The target was the glutaredoxin domain-containing protein from Bryopsida, possibly a single domain of it, with the sequence: MAVAKVQELIEQNPLIVFSKSKCPFCKTVKELFKSLEVEPRVVEIDLEKDGGAIQKALFQTSKQLTVPNVFIGGEHIGGNDAVKALHSKGELVVKLKKARVLKADDEENPQPKDEVRKTEAESAQEQALKADGATNIVV

The starting design was an antibody Fv, numbered sequentially along each chain: VH: EVQLVQSGAEVKKPGASVKVSCKASGYTFTYYAMYWVRQAPGQGLEWIGEIILVFDETNFNEKFKSRATLTVDTSTSTAYLELSSLRSEDTAVYYCARPPPHGYWGQGTLVTVSS VL: DIQMTQSPSSLSASVGDRVTITCKASQNIGSSLAWFQQKPGKAPKGLIYSASTLQSGVPSRFSGSGSGTDFTLTISSLQPEDFATYYCQQYYGSPLTFGQGTKVEIK

This is the structural model for those sequences.
């Protein structure tokens, strides 16, 4: 039941972020997508009444326990580290275009936004929260 | 750097038990599941089961469920596989691994079961 | 149990060749498929998860494709360090199961 629900969410939403509402790394990932002018479908699993079942289903489908847990075009990307790694290589935008979250270069893409806006407080907080060497957090 | 370091090789007689350890470092141990896989000499990979600390759950391949026990010691960041009622066909290299997407594997522990 | 069948079981190739390995699932597994590389005497190493997502640190010559029941691992230009055995694994259902492996040998 929850596995089918999670698979349906992933299939129906070309960019989806499974998140917890107090997770700083989830906030970082959401702000990265906002800076690329895309809006992910966000599921705050700690606010869902079946959140525990959703987290178990995410583990069953992706083997990832942590949030953020990101899927693009049905493809499991991973957490904050995986998203950042793709972005730094320019590959995140390629995947977003393939999933039709962003328009391809030859389509009507009226204004590509290459600059990423982020707050200095969020960057400092992100560095402080990397004490365990991981950017994924299980809540 | 993520590391999974396993205990050394074991030689056992049929009917005995073996307990293989897997010490994790370089990440927050309790945030990730751990699974166990074995590989008989010259053969492919066979999943034994997994332990998921967040859910306080274990899942097993039915083939091993009656004989396998998965535990952890969070104070030492160490996972354990115990396999009882050993048979000669249990001779294999036993691996611990973090599940995908982070595909980190221990170096393997050879368990030899001989009569 | 979900059976994973790899083809071929072995192949011989030269440095620079394009290598394609297939994996077929006995039922629809969506994209819940991983690829691993194993060299003799070494632990497996993760290459690809979610059918097509490259693991961090894996060279871009590796790629994966497919969904449902049919999956492909491709090495676009084989390098000397790529001679190994390759496994697919499904994680859609319990128990997790591996393909039987594909040995890639030097020609």

All structures and outcomes were computed rather than measured, with the effect of each variant inferred from a model of its interface.

## Variant 1: heavy 55 and light 50

The first variant, F to Y at heavy position 55 with S to M at light position 50, was predicted to hurt binding severely. Heavy F55 had lain against target Q55, K56, F59 and L65, while light S50 had touched target H76 and hydrogen-bonded to its backbone. The variant could not be placed reliably on the target. An added hydroxyl may have suited the largely nonpolar patch poorly, or methionine may have crowded H76.

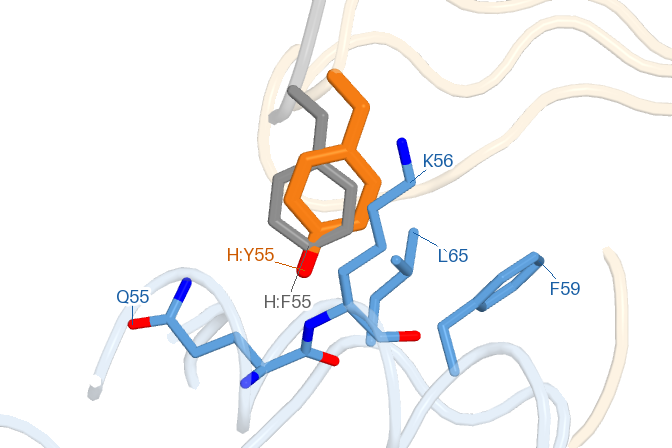
The F to Y edit at heavy position 55, with the old side chain in gray, the new in orange and target Q55, K56, F59 and L65 in blue. These views use one predicted model apiece and draw its polar contacts as dashes; only those that persist from model to model count as bonds in the text.

## Variant 2: heavy 52 and 57

Changing I to Y at heavy position 52 and E to D at heavy position 57 was expected to leave the binder far less able to bind. Heavy I52 had rested on target F59 and L65, and heavy E57 had formed a salt bridge with target K56. No dependable pose emerged. Tyrosine was perhaps too bulky, and aspartate, though still negative, may have been too short to reach the lysine.

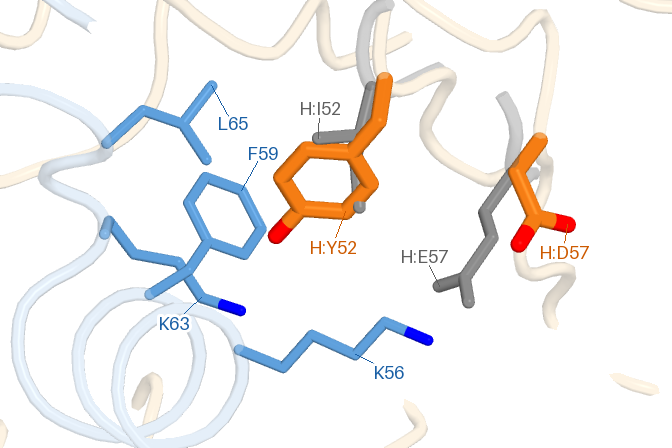
The heavy edits I to Y at position 52 and E to D at position 57, laid onto the earlier pose beside target K56, F59, K63 and L65.

## Variant 3: heavy 101 and light 53

For P to K at heavy position 101 with T to E at light position 53, the prediction was much weaker binding. Heavy P101 had leaned on target H76, and light T53 had hydrogen-bonded to target E75. The new arrangement was uncertain, but a glutamate beside E75 could have replaced that bond with repulsion. The lysine's contribution could not be separated.

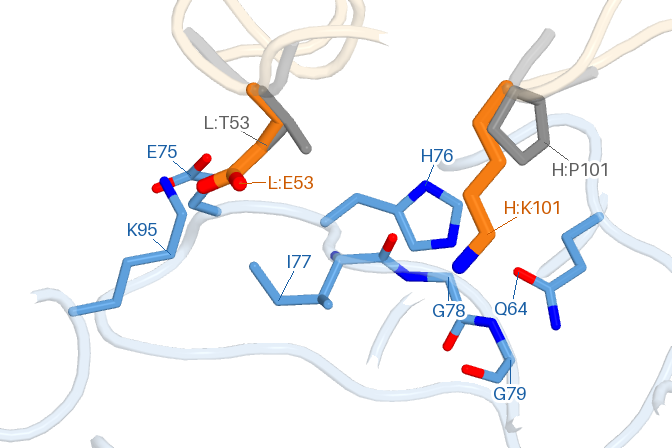
The edits P to K at heavy position 101 and T to E at light position 53, laid onto the earlier pose near target E75, H76 and I77.

## Variant 4: light 91 and 92

Substituting Y to R at both light positions 91 and 92 appeared, in the model, to damage binding greatly. Light Y91 had covered target T61, S62 and K63, whereas light Y92 had only grazed target Q7 and Q60. The model found no convincing pose. Exchanging an aromatic surface for positive charge next to K63 was a plausible cause.

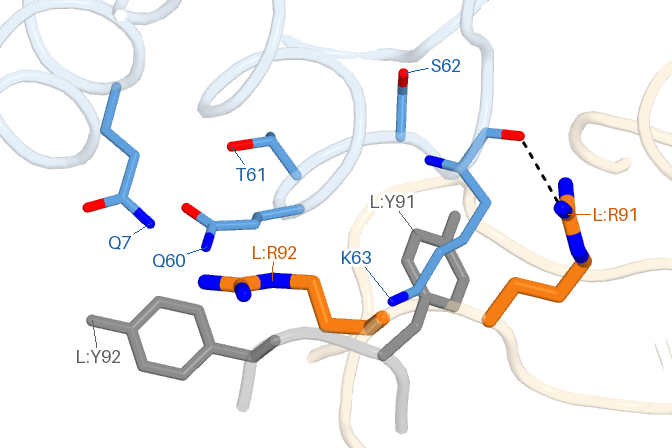
The Y to R edits at light positions 91 and 92, with target Q7, Q60, T61, S62 and K63.

## Variant 5: heavy 31 and 100

With Y to S at heavy position 31 and P to I at heavy position 100, the binder was predicted to be about as able to bind as before. Heavy Y31 had packed against target I137, but serine merely brushed target L65. Heavy P100 had sat against target K63, which isoleucine scarcely reached. Neither original contact seemed essential, and the starting sequence remained the working design.

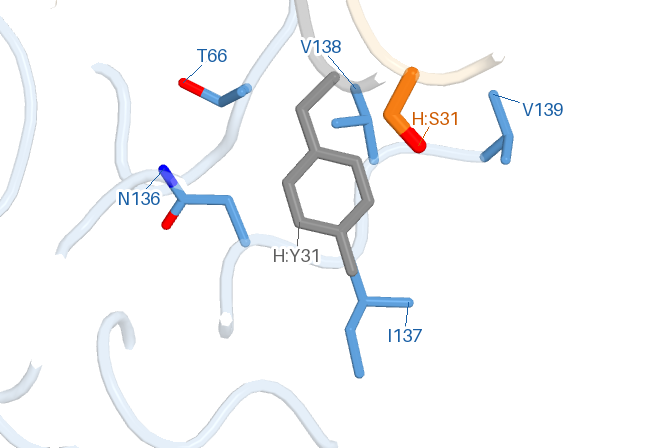
The Y to S edit at heavy position 31, with target T66 and N136 to V139.

## Variant 6: heavy 31 and 32

The computed result of Y to F at heavy position 31 and Y to V at heavy position 32 was weaker binding. Heavy Y31 had met target I137, and heavy Y32 had made only glancing contact with target L65 and A134. The variant's pose was unresolved. Since position 31 had accepted serine, suspicion fell on position 32, whose ring may have supported the CDR-H1 loop.

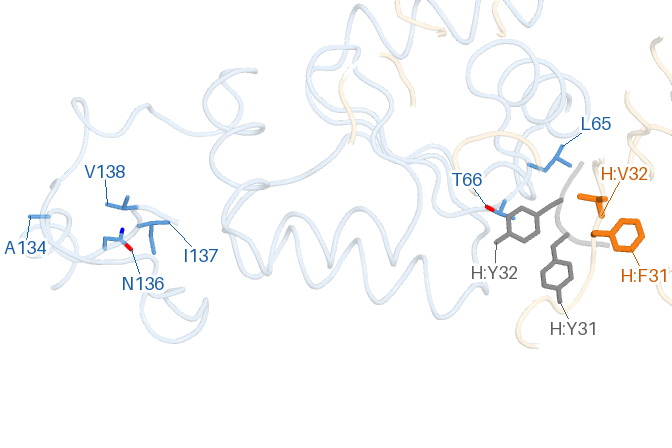
The heavy edits Y to F at position 31 and Y to V at position 32, with target L65, T66, A134 and I137.

## Variant 7: heavy 101 and light 53

Combining P to T at heavy position 101 with T to M at light position 53 was predicted to help binding greatly. Light T53 had hydrogen-bonded to target E75, whereas methionine packed against target I77 and L86. Heavy T101 kept no consistent contact in place of the proline's contact with target H76, and light L96 lost its hold on target K63.

A long, flexible, nonpolar side chain reaching a hydrophobic patch offered the simplest explanation, and one compatible with the poor result for glutamate there. Removing the proline may also have relaxed CDR-H3, so neither edit could take sole credit. Both were carried into the working design.

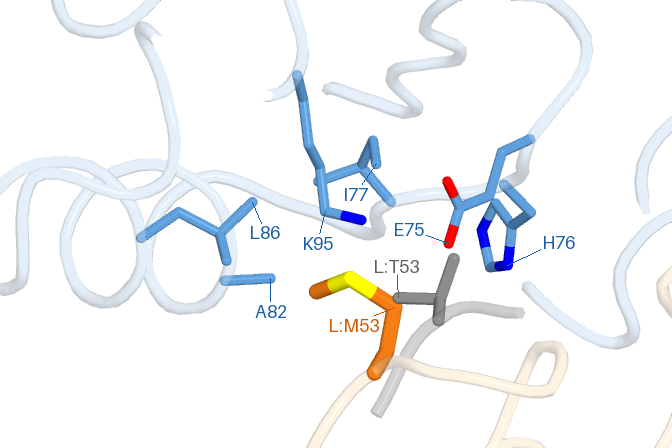
The T to M edit at light position 53, with target E75, H76, I77, A82, L86 and K95.

## Variant 8: light 49 and 50

The variant with Y to D at light position 49 and S to G at light position 50 was expected to be far less able to bind than the new working design. Light Y49, a framework residue, had hydrogen-bonded to the backbone of target I77, and light S50 to that of H76. Aspartate made no lasting contact, and glycine only skimmed target E75. The binder had thus lost its bonds to this target strand, which probably accounted for the decline.

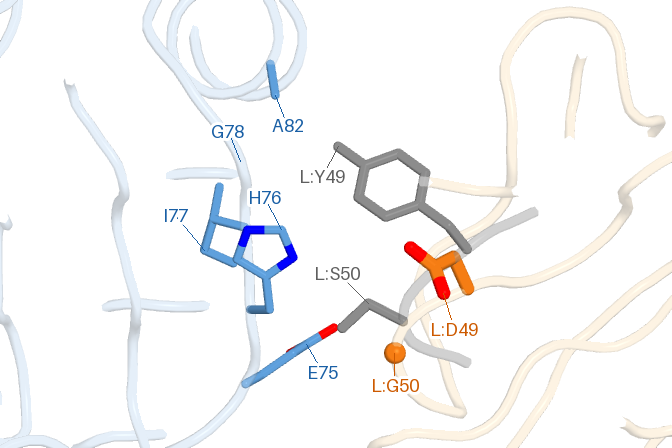
The light edits Y to D at position 49 and S to G at position 50, with target E75 to G78 and A82.

## Variant 9: heavy 100 and light 31

For P to I at heavy position 100 with S to I at light position 31, the model pointed to weaker binding. Heavy P100 had contacted target K63 and Q64, but isoleucine held neither. Light position 31, previously without a stable partner, now pressed on target E75. Light S50 exchanged its packing on target H76 for a further hydrogen bond to it, and heavy Y31 left target I137. As heavy I100 had been tolerated earlier, the nonpolar light I31 against a charged glutamate was the likelier liability, although the background had also changed.

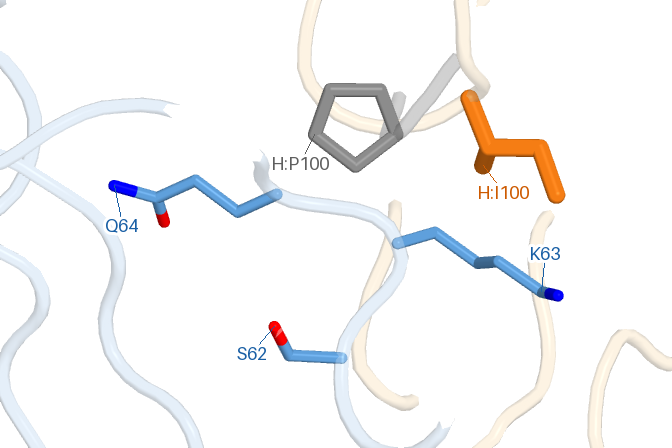
The P to I edit at heavy position 100, with target S62, K63 and Q64.

## Variant 10: heavy 52 and light 50

Pairing I to V at heavy position 52 with S to E at light position 50 was predicted to impair binding sharply. Valine still met target F59 and L65. Glutamate preserved the serine's contact and backbone bond with target H76 and also lay against target E75, while heavy Y31 and V54 picked up target V138. The retained contacts did not explain the loss, though repulsion from E75 or looser packing by the smaller valine might have.

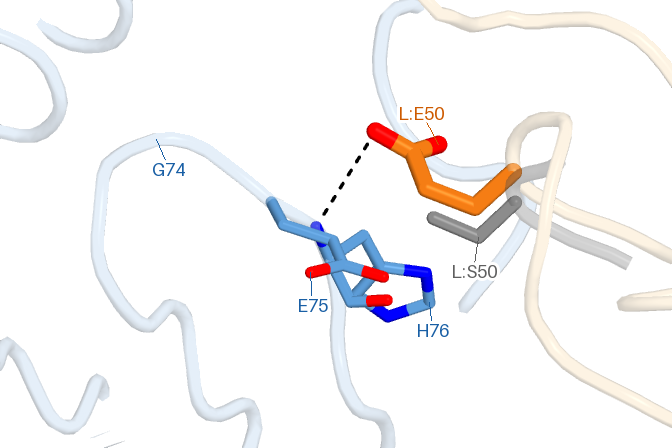
The S to E edit at light position 50, with target G74, E75 and H76.

## Variant 11: heavy 99 and light 50

After P to E at heavy position 99 and S to A at light position 50, the binder was modelled as roughly equally able to bind. Heavy P99 had only just reached target K63, and glutamate was similarly loose against target F59, K63, Q64 and L65. Alanine stayed against target H76 without the backbone bond, while heavy E50 recovered the salt bridge to K63 seen in the starting design. The serine's bond was therefore either dispensable or offset by that gain. Neither edit was kept.

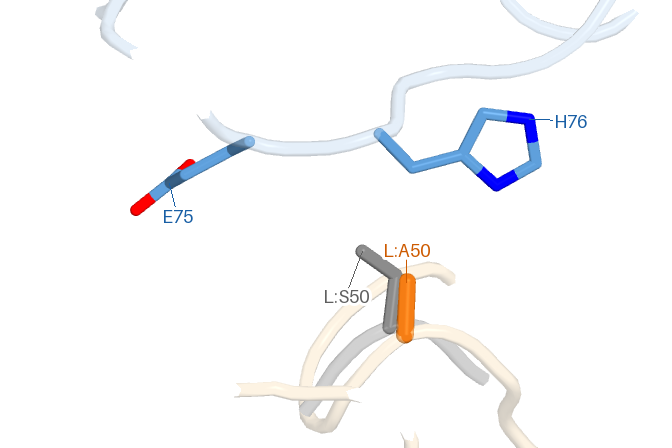
The S to A edit at light position 50, with target E75 and H76.

## Variant 12: heavy 52 and light 49

The forecast for I to L at heavy position 52 with Y to L at light position 49 was much poorer binding. Heavy I52 had sat on target F59 and L65, and light Y49 had bonded to the backbone of target I77. No trustworthy complex was obtained. Leucine could not supply the tyrosine's hydrogen bond, and at heavy position 52 its different branching may have fitted badly. Each substitution tried at either position had accompanied a large predicted loss, though none was tested alone.

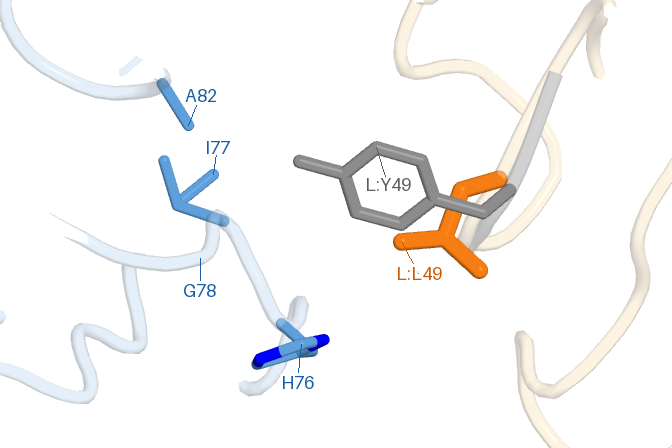
The Y to L edit at light position 49, laid onto the earlier pose beside target H76, I77, G78 and A82.

## Variant 13: heavy 53 and 99

Introducing L to I at heavy position 53 and P to S at heavy position 99 was predicted to help binding. Heavy position 53 had no persistent target contact before or after. Heavy S99 hydrogen-bonded to the backbone of target K63, which proline had hardly touched. Heavy E50 also regained its salt bridge with K63, and heavy V54 settled against target L65.

Serine's small polar side chain plausibly fitted close to the target backbone, where the longer glutamate had formed no such bond. An indirect effect of I53 on CDR-H2 remained possible. Both edits joined the working design.

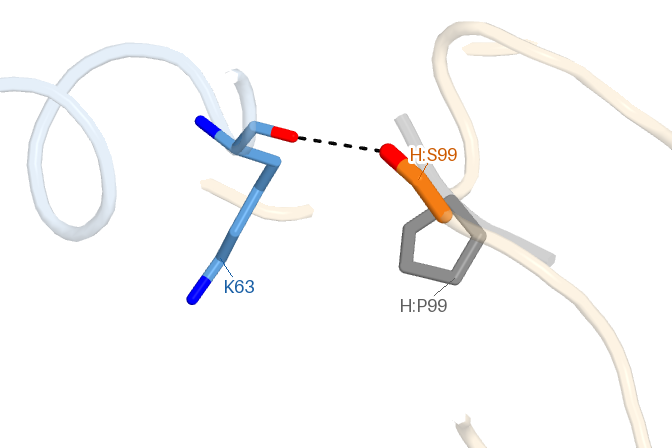
The P to S edit at heavy position 99, with target K63.

## Variant 14: heavy 32 and 55

Changing Y to L at heavy position 32 and F to H at heavy position 55 was expected to leave the binder much less able to bind. Heavy Y32 had lightly touched target L65, and heavy F55 had rested on target Q55, K56 and L65. The model could not settle on a pose. Histidine, like tyrosine earlier, added polarity at position 55, and position 32 again lost its ring, so either could have been responsible.

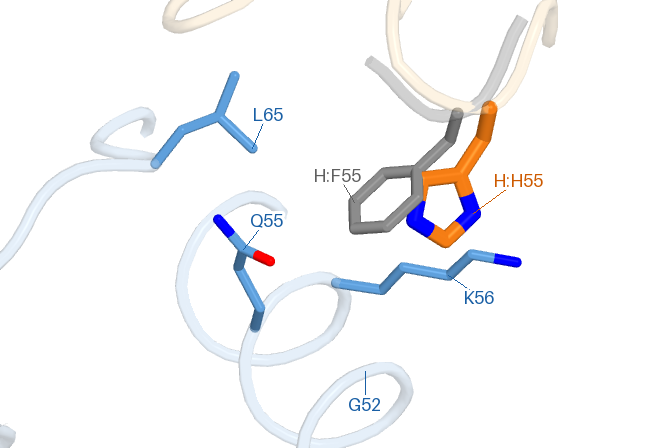
The F to H edit at heavy position 55, laid onto the earlier pose beside target G52, Q55, K56 and L65.

## Variant 15: heavy 31 and 100

For Y to D at heavy position 31 with P to I at heavy position 100, the prediction was little change in binding. Heavy Y31 had packed against target V138 and V139, whereas aspartate lay at the fringe of target L65 and T66. Isoleucine gave up the proline's contact with target K63. The pose shifted and heavy Y32 came to rest on T66, perhaps compensating. These edits were not retained.

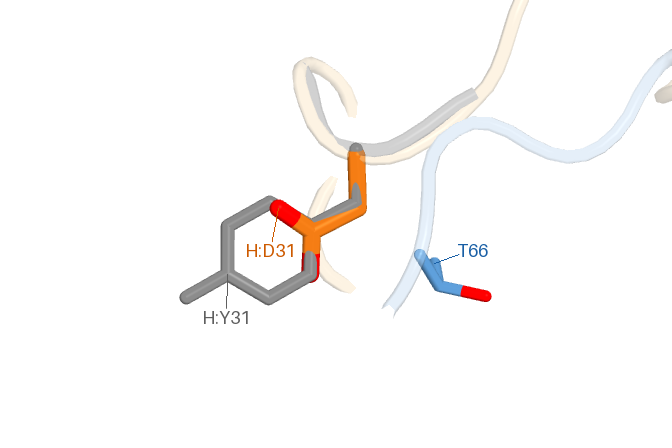
The Y to D edit at heavy position 31, with the old binder laid onto the new pose beside target T66.

## The final design

Variant 13 was the best overall, with a confidently modelled interface and far better predicted binding than the start. It carried heavy I53, S99 and T101 and light M53, in the sequence: VH: EVQLVQSGAEVKKPGASVKVSCKASGYTFTYYAMYWVRQAPGQGLEWIGEIIIVFDETNFNEKFKSRATLTVDTSTSTAYLELSSLRSEDTAVYYCARSPTHGYWGQGTLVTVSS VL: DIQMTQSPSSLSASVGDRVTITCKASQNIGSSLAWFQQKPGKAPKGLIYSASMLQSGVPSRFSGSGSGTDFTLTISSLQPEDFATYYCQQYYGSPLTFGQGTKVEIK

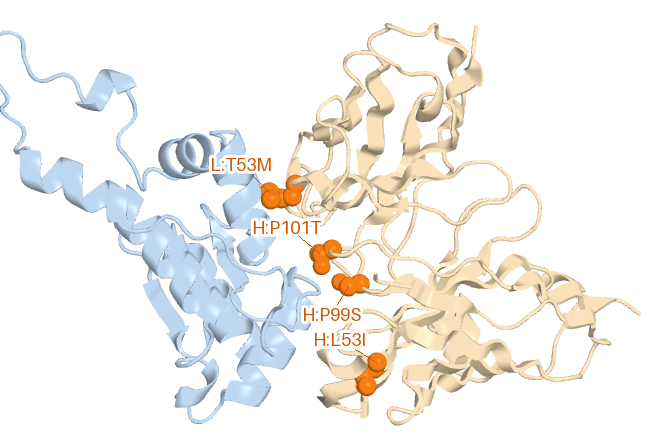
The final complex, with the target in pale blue, the binder in pale orange and side chains that differ from the start as orange spheres.

The predictions favored a binder that held two regions of the target, although paired edits left each single preference an inference. Around target K56, F59 and L65, they favored nonpolar heavy I52 and F55, supported by A33 and V54, with heavy E57 reaching K56. Target K63 was best served by an acid at heavy 50, a small hydrogen-bonding residue at heavy 99 and an aromatic ring at light 91.

Along target H76 and I77, they favored tyrosine at light 49 for its bond to the backbone, serine or alanine at light 50, and a long nonpolar residue at light 53 to reach I77 and L86. Light S52 added a hydrogen bond to target K95.

Heavy positions 31 and 100 appeared more forgiving, whereas heavy Y32 seemed worth keeping despite its slight contact. The predictions argued against acidic residues near target E75, positive charge near target K63, added polarity at heavy 55 and even conservative reshaping of heavy I52.